# A nanobody against an arginine-rich face of a putative bacterial acetyltransferase

This site on a putative bacterial acetyltransferase poses a problem of mixed chemistry. Arginines project from both helices and strands, with acidic side chains, exposed backbone and a tryptophan among them. A nanobody has to accommodate both signs of charge while covering the nonpolar surface in between.

Target sequence: MPFRNVGGRFAKRFRKIREGLADAAPSWVTRLPSHALRIRLYRWLGAEIGPHTSIHKGCRFYNIKRLRIGSHCVVNADVILDAREGLWIGENVSISEQAAIYTQEHDLDDPRFGVRGDPVRIEDYVFIGARAMILPGRTIGKGAAVAAGAVVVHDVAPYEVVAGIPARRIRERSKDLQYTMEYRRMFY

Starting nanobody: QVQLVESGGGLVQAGGSLRLSCAASGRTIRYFSVAWFRQAPGKEREFVAAVTGLGNTQYADSVKGRFTISRDNAKNTVFLQMNSLKPEDTAVYYCAADEFINDPDEYSKAKYWGQGTQVTVSS

Predicted starting complex, target first:
């Protein structure tokens, strides 16, 4: 996504309206049947999204303007993308249906029940299985795989396959990852 | 912690060229968007150019077509090639960096700033 030109009084007013909408990323945008329109609107709201990346219907966004997703990614339906503390997703990443990525949480030991958070970084060629959960501040290394239903509470090393609650290493993935993902449907 | 050091400034005649470098240390710039700002004496700091972590570029209207920003993650460095320099380009040039700023209006709030390099364009 190119930066927008910030000159002129009209451009400043329009940008302020856009910023207000991005804080609430309305659910009606995420349910639009046209993928091309959804991607255009997400970029307009401040997300940086690379070419050939698809984001399916029903995804939820927190602070979308701090979301960066590279090229050739597939984000399946109903995924939670919490970018409140920053969310970086590389290239050729696959995120399966109903996975959730959080960058903020309540601090259970805070006497005031305060929030804490840190960015999440998901490197190239990562696979995140259906209904997996990534907790704040995690780095998921290049080529790693997170099995369906896993809860990731520690960083995941490159090419490591993790599973379970809490997620633990169960094997190493092939390092010969040559695929390039592209998903093309009009309505999804 | 990230430290940014600008270099490549100097004195040049109008119509000439300079190449500024913004070298980062402490952390890789892979995740960073990097922007150049400039401040002439008595004026407010103004945006010049930026390159995002995905490689998208943006330029202020006053420099479009004359300046080119690029990044080299292997050298942990961002460059600003300045061609066809004019006396009004005279300023201290600063580089600024932050991981999750996608909007040019937000670059003035970047977490990391260099100390600047002087560019002087004589007529």
């Amino acid at each position: 996504m190119p930066f927008r030109n910030v000159g002129g009084r009209f451009a400043k007013r329009f940008r302020k309206i856009r910023e207000g909408l991005a804080d609430a990323a309305p659910s009606w945008v995420t349910r639009l049947p046209s993928h091309a329109l959804r991607i255009r609107l997400y970029r307009w709201l401040g997300a940086e999204i690379g070419p050939h990346t698809s984001i399916h219907k029903g995804c939820r966004f927190y602070n979308i303007k701090r979301l960066r997703i590279g090229s050739h990614c597939v984000v399946n339906a109903d995924v939670i993308l919490d970018a409140r503390e920053g969310l970086w997703i590389g290239e050729n990443v696959s995120i399966s249906e109903q996975a959730a990525i959080y960058t903020q949480e309540h601090d259970l030991d805070d006497p005031r029940f305060g929030v804490r958070g840190d960015p999440v970084r998901i490197e190239d060629y990562v696979f995140i299985g259906a209904r997996a959960m990534i907790l704040p501040g995690r780095t998921i290394g290049k080529g790693a795989a997170v099995a369906a239903g896993a809860v990731v509470v520690h960083d995941v090393a490159p090419y490591e396959v993790v599973a379970g609650i809490p997620a633990r290493r169960i094997r190493e993935r092939s390092k010969d990852l040559q695929y390039t993902m592209e998903y093309r449907r009009m309505f999804y | 912690q990230v430290q940014l050091v600008e270099s490549g400034g100097g004195l040049v005649q109008a119509g000439g060229s300079l190449r500024l470098s913004c070298a980062a240390s402490g952390r890789t710039i892979r995740y960073f968007s990097v922007a150049w700002f400039r401040q002439a004496p008595g004026k407010e700091r103004e945006f010049v150019a930026a390159v995002t972590g995905l490689g998208n570029t943006q330029y202020a209207d006053s420099v479009k077509g004359r300046f080119t920003i690029s990044r080299d993650n292997a050298k942990n460095t961002v460059f600003l090639q300045m061609n066809s320099l004019k006396p009004e380009d005279t300023a201290v040039y600063y580089c600024a960096a932050d991981e999750f700023i996608n909007d040019p209006d937000e670059y003035s709030k970047a977490k990391y700033w260099g100390q600047g390099t002087q560019v002087t364009v004589s007529s």

Numbering runs sequentially along each chain, without an antibody scheme. Every structure and effect described here is predicted, and binding has not been measured. Each variant is built on and compared with the best design so far, called the reference. Mutations always belong to the nanobody.

## The CDR loops around target Arg68 and Trp88

The first variant is p.Ser33Glu + p.Thr52Ala + p.Phe100Leu + p.Asp105Glu. In the starting design, Ser33 and Thr52 hydrogen-bond to target Arg68 and Glu48, respectively, and Asp105 pairs with target Arg15. Phe100 lies against target Arg66, Gly86, Leu87, Trp88 and Pro119. The combination is predicted to be severely damaging. It yields no reliable complex, and with so much disturbed, no single mutation can be blamed.

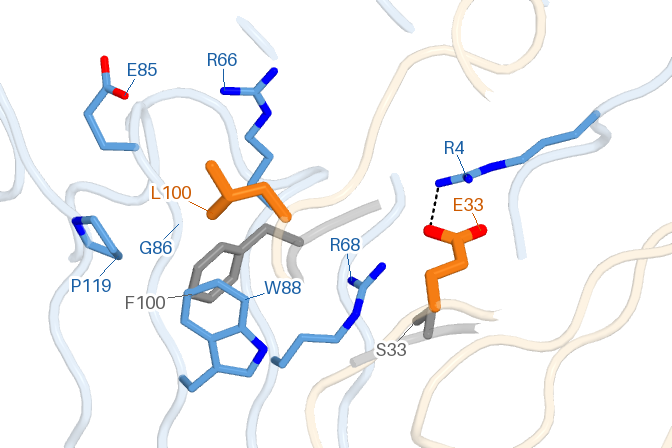
The p.Phe100Leu and p.Ser33Glu sites, with old side chains in gray, new ones in orange and target residues, including Arg68, Trp88 and Pro119, in blue. These views use one predicted model apiece and draw its polar contacts as dashes; the description keeps to bonds found in a majority of the models.

In p.Gly53Val + p.Tyr107Leu, the CDR2 glycine only grazes target Glu48 and Arg68, and the CDR3 tyrosine has no lasting contact. This variant is expected to be a weaker binder. Val53 reaches target Arg68 and Trp88, but nanobody Arg30 loses its packing on that tryptophan, and Asn56 its hydrogen bond to target Glu48. Leu107 stays clear of the target, so crowding by the valine is a plausible cause.

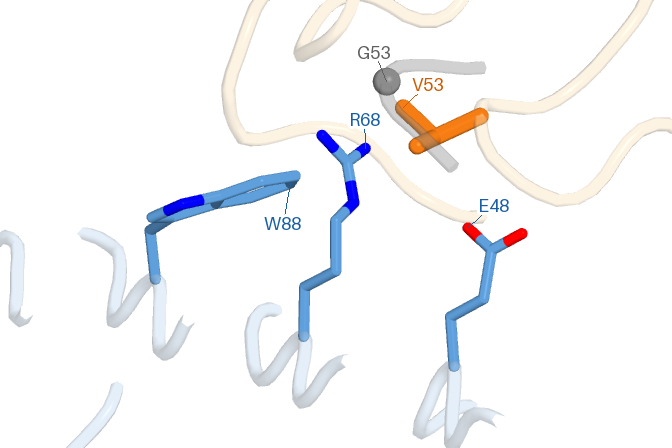
The p.Gly53Val mutation beside target Glu48, Arg68 and Trp88.

Next comes p.Arg30Tyr + p.Pro104Asp. Arg30, in CDR1, rests on target Trp88 and forms salt bridges with target Glu123 and Asp124, while Pro104 has no regular partner. The pair ranks far lower, and its placement is uncertain. Tyrosine cannot replace the positive charge, although removing the proline could also unsettle CDR3.

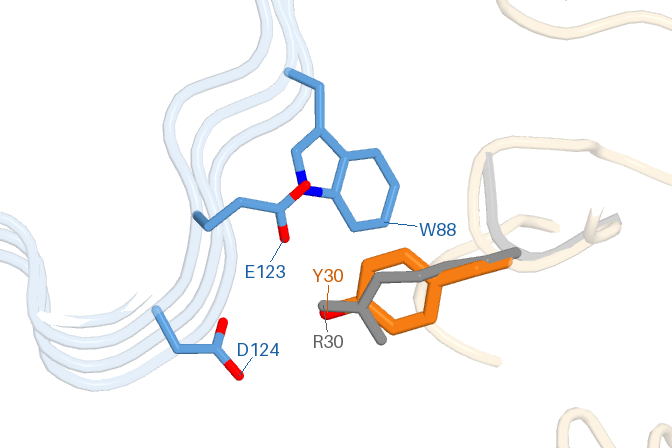
The p.Arg30Tyr site with target Trp88, Glu123 and Asp124.

The variant p.Gln58Asn + p.Asp103Glu alters a glutamine with no stable contact and an aspartate that pairs with target Arg18 near the like-charged Glu19. It is predicted to be tolerated, without a gain, so the reference stays. Glu103 keeps the salt bridge and also lies against target Arg15. The nanobody shifts, however, and Tyr31 and Ser33 lose hydrogen bonds to target Arg68, so gains and losses may cancel.

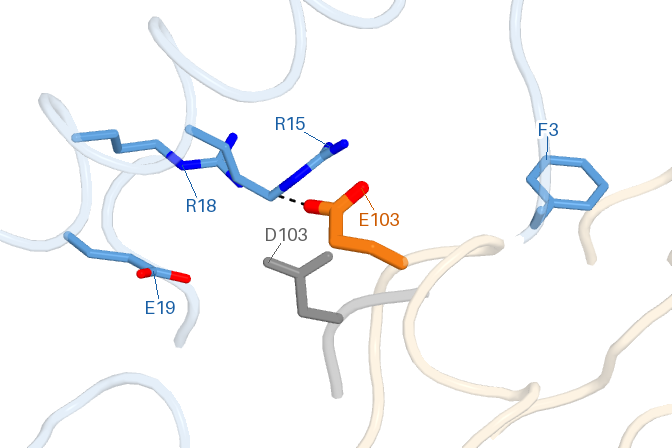
The p.Asp103Glu mutation near target Arg15, Arg18 and Glu19.

With p.Arg30Asn + p.Asn56Ser, the arginine bridging target Trp88, Glu123 and Asp124 is replaced along with an asparagine hydrogen-bonded to target Glu48. The change is expected to hurt. Asn30 finds no steady partner, Ser56 hardly reaches target Glu48, and nanobody Tyr31 lets go of target Glu123. The shorter side chains probably cannot span the gaps, and a new salt bridge from Glu106 to target Arg66 apparently does not compensate.

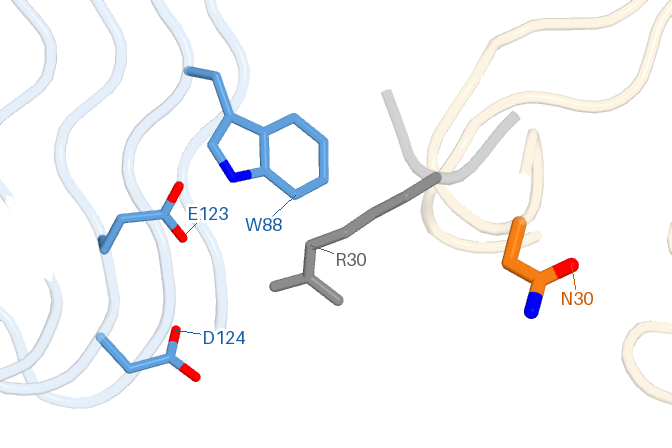
The p.Arg30Asn site with target Trp88, Glu123 and Asp124.

## The middle of CDR3 and its neighbors

The pair p.Phe100Met + p.Asn102Trp changes the ring that covers the target patch from Arg66 to Pro119, and an asparagine that hydrogen-bonds to target Arg68 and the backbone of Gly46, Lys65 and Leu67. It ranks lower than the reference. Met100 touches target Arg66, Glu85 and Gly86 but misses Trp88 and Pro119. Trp102 retains the bonds to target Gly46 and Lys65 and leans on Lys65, Arg66 and Arg68. Two bulky replacements may fit poorly together, though the contacts do not settle it.

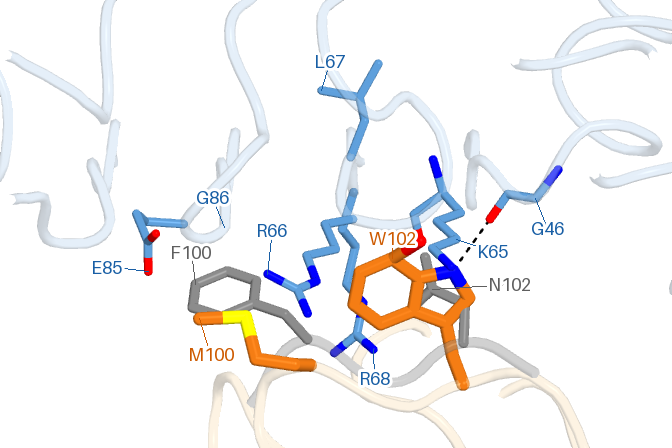
The p.Asn102Trp and p.Phe100Met mutations among target Gly46, Lys65, Arg66, Arg68 and Glu85.

In p.Gly53Arg + p.Gln58Glu + p.Asn102Thr + p.Lys111Glu, Gly53 sits at the fringe of target Glu48 and Arg68, and Asn102 holds the hydrogen bonds just described. Gln58 and Lys111 make no persistent contact. A much weaker binder is expected, with no dependable binding mode. A large cation beside target Arg68 is one suspect, consistent with limited room at position 53, but its effect is not isolated.

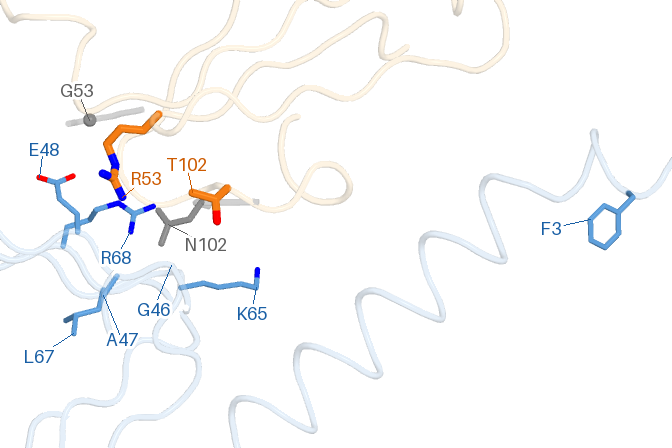
The p.Asn102Thr and p.Gly53Arg sites near target Gly46, Glu48, Lys65 and Arg68.

The variant p.Phe100Ser + p.Asn102Phe again replaces the ring on target Trp88 and the asparagine bound to target backbone. It ranks about level with the reference and is not carried forward. Ser100 hydrogen-bonds to target Arg66 and the backbone of Glu85, while Phe102 packs against target Leu67 and Arg68. Nanobody Glu106 also pairs with target Arg66. The two positions seem to trade polar and packing roles, so neither original side chain is indispensable.

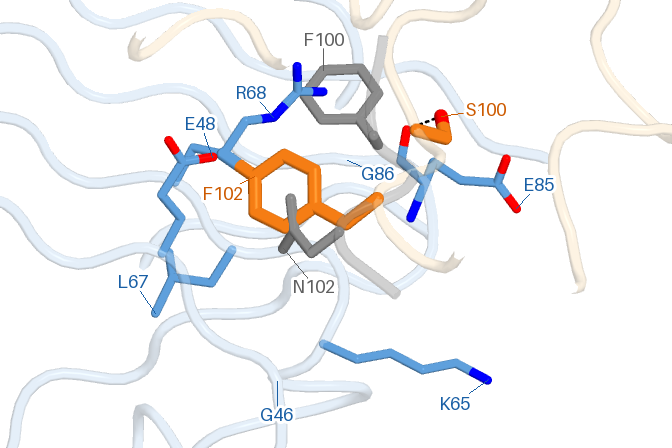
The p.Phe100Ser and p.Asn102Phe mutations with target Leu67, Arg68 and Glu85.

## CDR1 and the CDR3 stretch facing the target helices

Next is p.Tyr31Phe + p.Phe32Tyr + p.Gln58Lys + p.Glu106Pro. Tyr31 lies against target Trp88, Arg121 and Glu123, hydrogen-bonding to Glu123 and, through its backbone, to Arg68. Phe32 brushes target Arg68, Gln58 has no fixed partner, and Glu106 sits near target Glu19. This set is expected to hurt badly, and no trustworthy arrangement emerges. Losing the Tyr31 hydroxyl could matter, as could forcing a proline into CDR3.

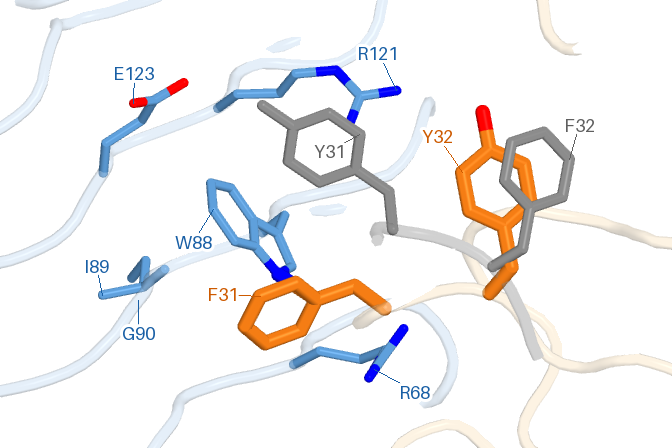
The p.Tyr31Phe and p.Phe32Tyr sites near target Arg68, Trp88, Arg121 and Glu123.

The variant p.Thr28Ser + p.Gln58Asn + p.Asp103Glu + p.Asp105Tyr changes two residues without steady contacts, plus the aspartates paired with target Arg18 and Arg15, respectively. It is predicted to be advantageous, and all four mutations enter the reference. Tyr105 packs against target Arg15 and hydrogen-bonds to Arg18, which Glu103 now only skims. As the nanobody shifts, Glu106 gains a salt bridge to target Lys65, while Ser33 and Asn102 lose their bonds to target Arg68.

The mutations at 58 and 103 make no net difference as a pair, which points to Tyr105, although Ser28 is not excluded. Tyrosine suits arginines because it offers a ring to lie against and a hydroxyl to accept a hydrogen bond.

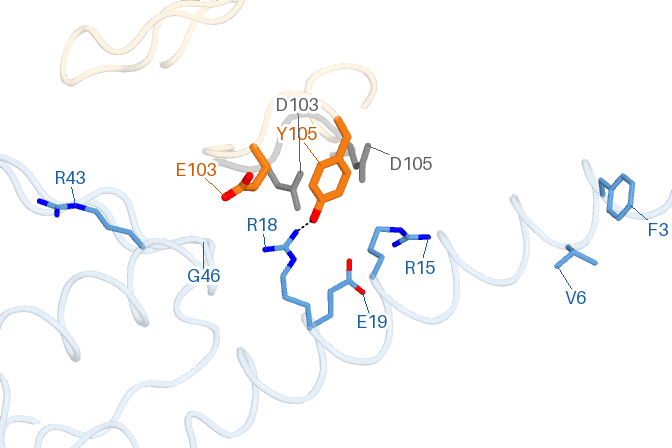
The p.Asp105Tyr and p.Asp103Glu mutations near target Arg15, Arg18, Glu19 and Gly46.

On this new reference, p.Arg27Pro + p.Arg30Leu removes an arginine close to the like-charged target Arg121 and the one engaging target Trp88, Glu123 and Asp124. The result ranks far lower, with no convincing complex. Any relief of repulsion may be outweighed by the lost salt bridges, or the proline may distort CDR1.

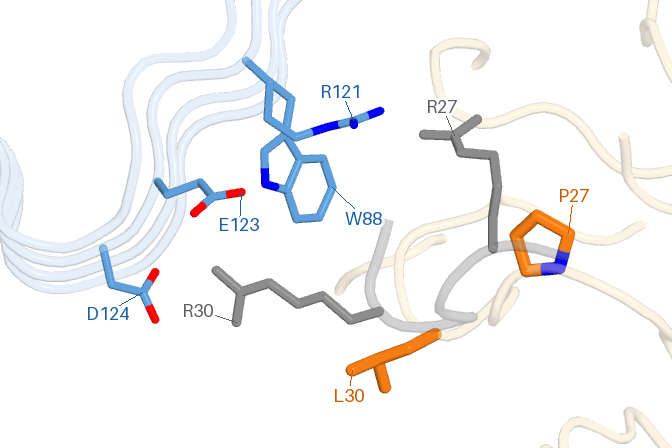
The p.Arg30Leu and p.Arg27Pro sites with target Trp88, Arg121, Glu123 and Asp124.

In p.Arg30Ser + p.Tyr31Phe + p.Glu99Asp + p.Phe100Leu, the CDR1 residues both contact target Trp88 and Glu123. Glu99 forms a salt bridge with target Arg121, and Phe100 covers the patch beside Trp88. The mutations are predicted to be highly damaging, leaving the nanobody's position unresolved. Each trims a contacting side chain, so the cost may be cumulative.

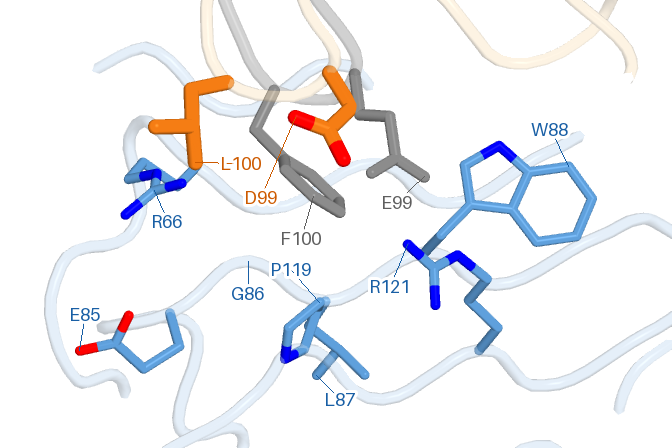
The p.Phe100Leu and p.Glu99Asp mutations, laid onto the earlier design's pose, near target Trp88, Pro119 and Arg121.

## CDR3 and the surrounding target strands

The pair p.Asn102Thr + p.Tyr107Leu replaces an asparagine still bonded to the backbone of target Gly46, Lys65 and Leu67, and a tyrosine with no consistent contact. It is expected to help and becomes the reference. Thr102 packs against target Arg68 in place of the backbone bonds, and nanobody Glu106 loses its salt bridge to target Lys65. Leu107 still has no steady partner, and the contacts do not readily explain the gain. Both mutations appear earlier in lower-ranking variants, so their companions or the background probably matter.

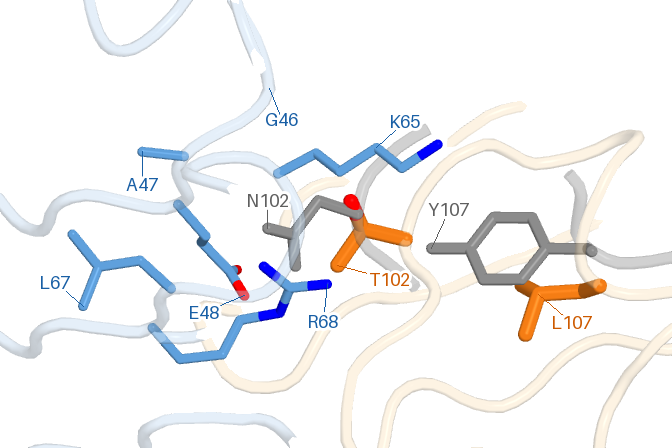
The p.Asn102Thr and p.Tyr107Leu sites, with target Gly46, Lys65, Leu67 and Arg68.

With p.Ile101Val + p.Tyr105Asp, an isoleucine that just reaches target Arg68 is shortened, and the tyrosine, now hydrogen-bonded to target Arg15, reverts to aspartate. This variant is expected to be a weaker binder. Neither new residue keeps a contact, and Asp105 does not recover its original salt bridge. That supports the value of tyrosine's reach, though the valine may share the cost.

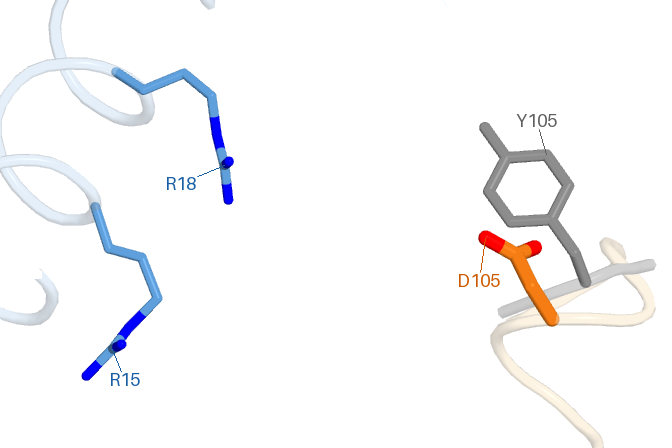
The p.Tyr105Asp mutation beside target Arg15 and Arg18.

The variant p.Arg30Gly + p.Tyr31Ala + p.Glu99Leu + p.Phe100Leu alters the residues that together engage target Trp88, Pro119, Arg121, Glu123 and Asp124. It ranks far below the reference and cannot be placed reliably. Removing salt bridges and aromatic packing together probably leaves too little to hold the nanobody on this face.

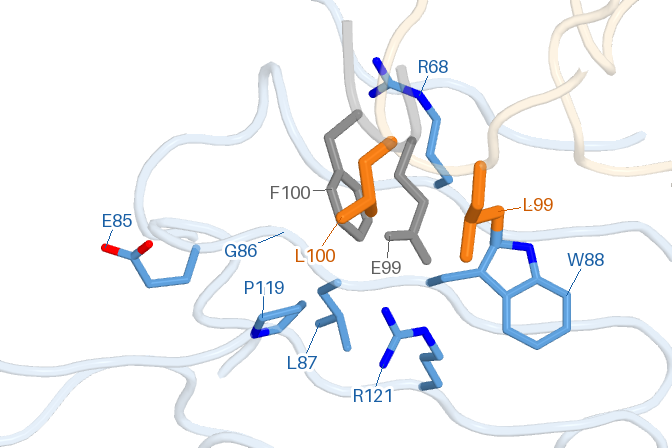
The p.Phe100Leu and p.Glu99Leu sites near target Trp88, Pro119 and Arg121.

## The whole interface

The best design carries p.Thr28Ser + p.Gln58Asn + p.Asn102Thr + p.Asp103Glu + p.Asp105Tyr + p.Tyr107Leu. It ranks far higher than the start, although its predicted interface is only moderately certain.

Final nanobody: QVQLVESGGGLVQAGGSLRLSCAASGRSIRYFSVAWFRQAPGKEREFVAAVTGLGNTNYADSVKGRFTISRDNAKNTVFLQMNSLKPEDTAVYYCAADEFITEPYELSKAKYWGQGTQVTVSS

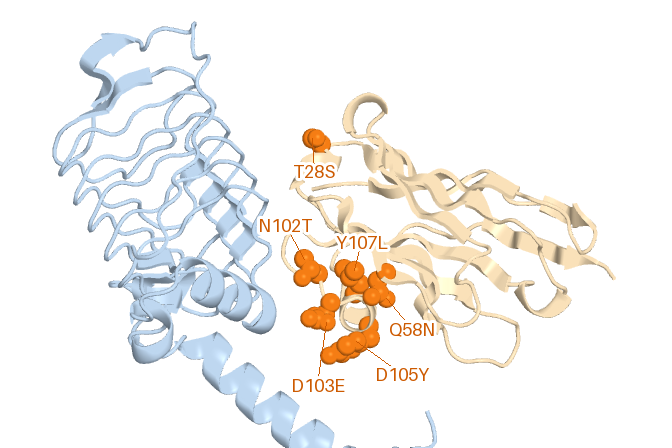
The final complex, with the target in pale blue, the nanobody in pale orange and side chains that differ from the start as orange spheres.

The predictions favor a long cation at nanobody position 30 and tyrosine at 31, together covering target Trp88 and bonding to the acidic Glu123 and Asp124. Every variant altering either ranks lower, though always with other mutations present. The best design also keeps Glu99 opposite target Arg121, Phe100 beside target Trp88 and Pro119, and Thr52 and Leu54 against target Glu48.

Positive charge on the target does not always call for an acid. The predictions favor tyrosine at 105 facing target Arg15 and, alongside Leu107, threonine at 102 against target Arg68. Positions 100 and 102 accept some paired replacements but not others. The changes to avoid, on this computed evidence, are added bulk at Gly53, loss of the charge at Arg30, and trimming several of the side chains around target Trp88 at once.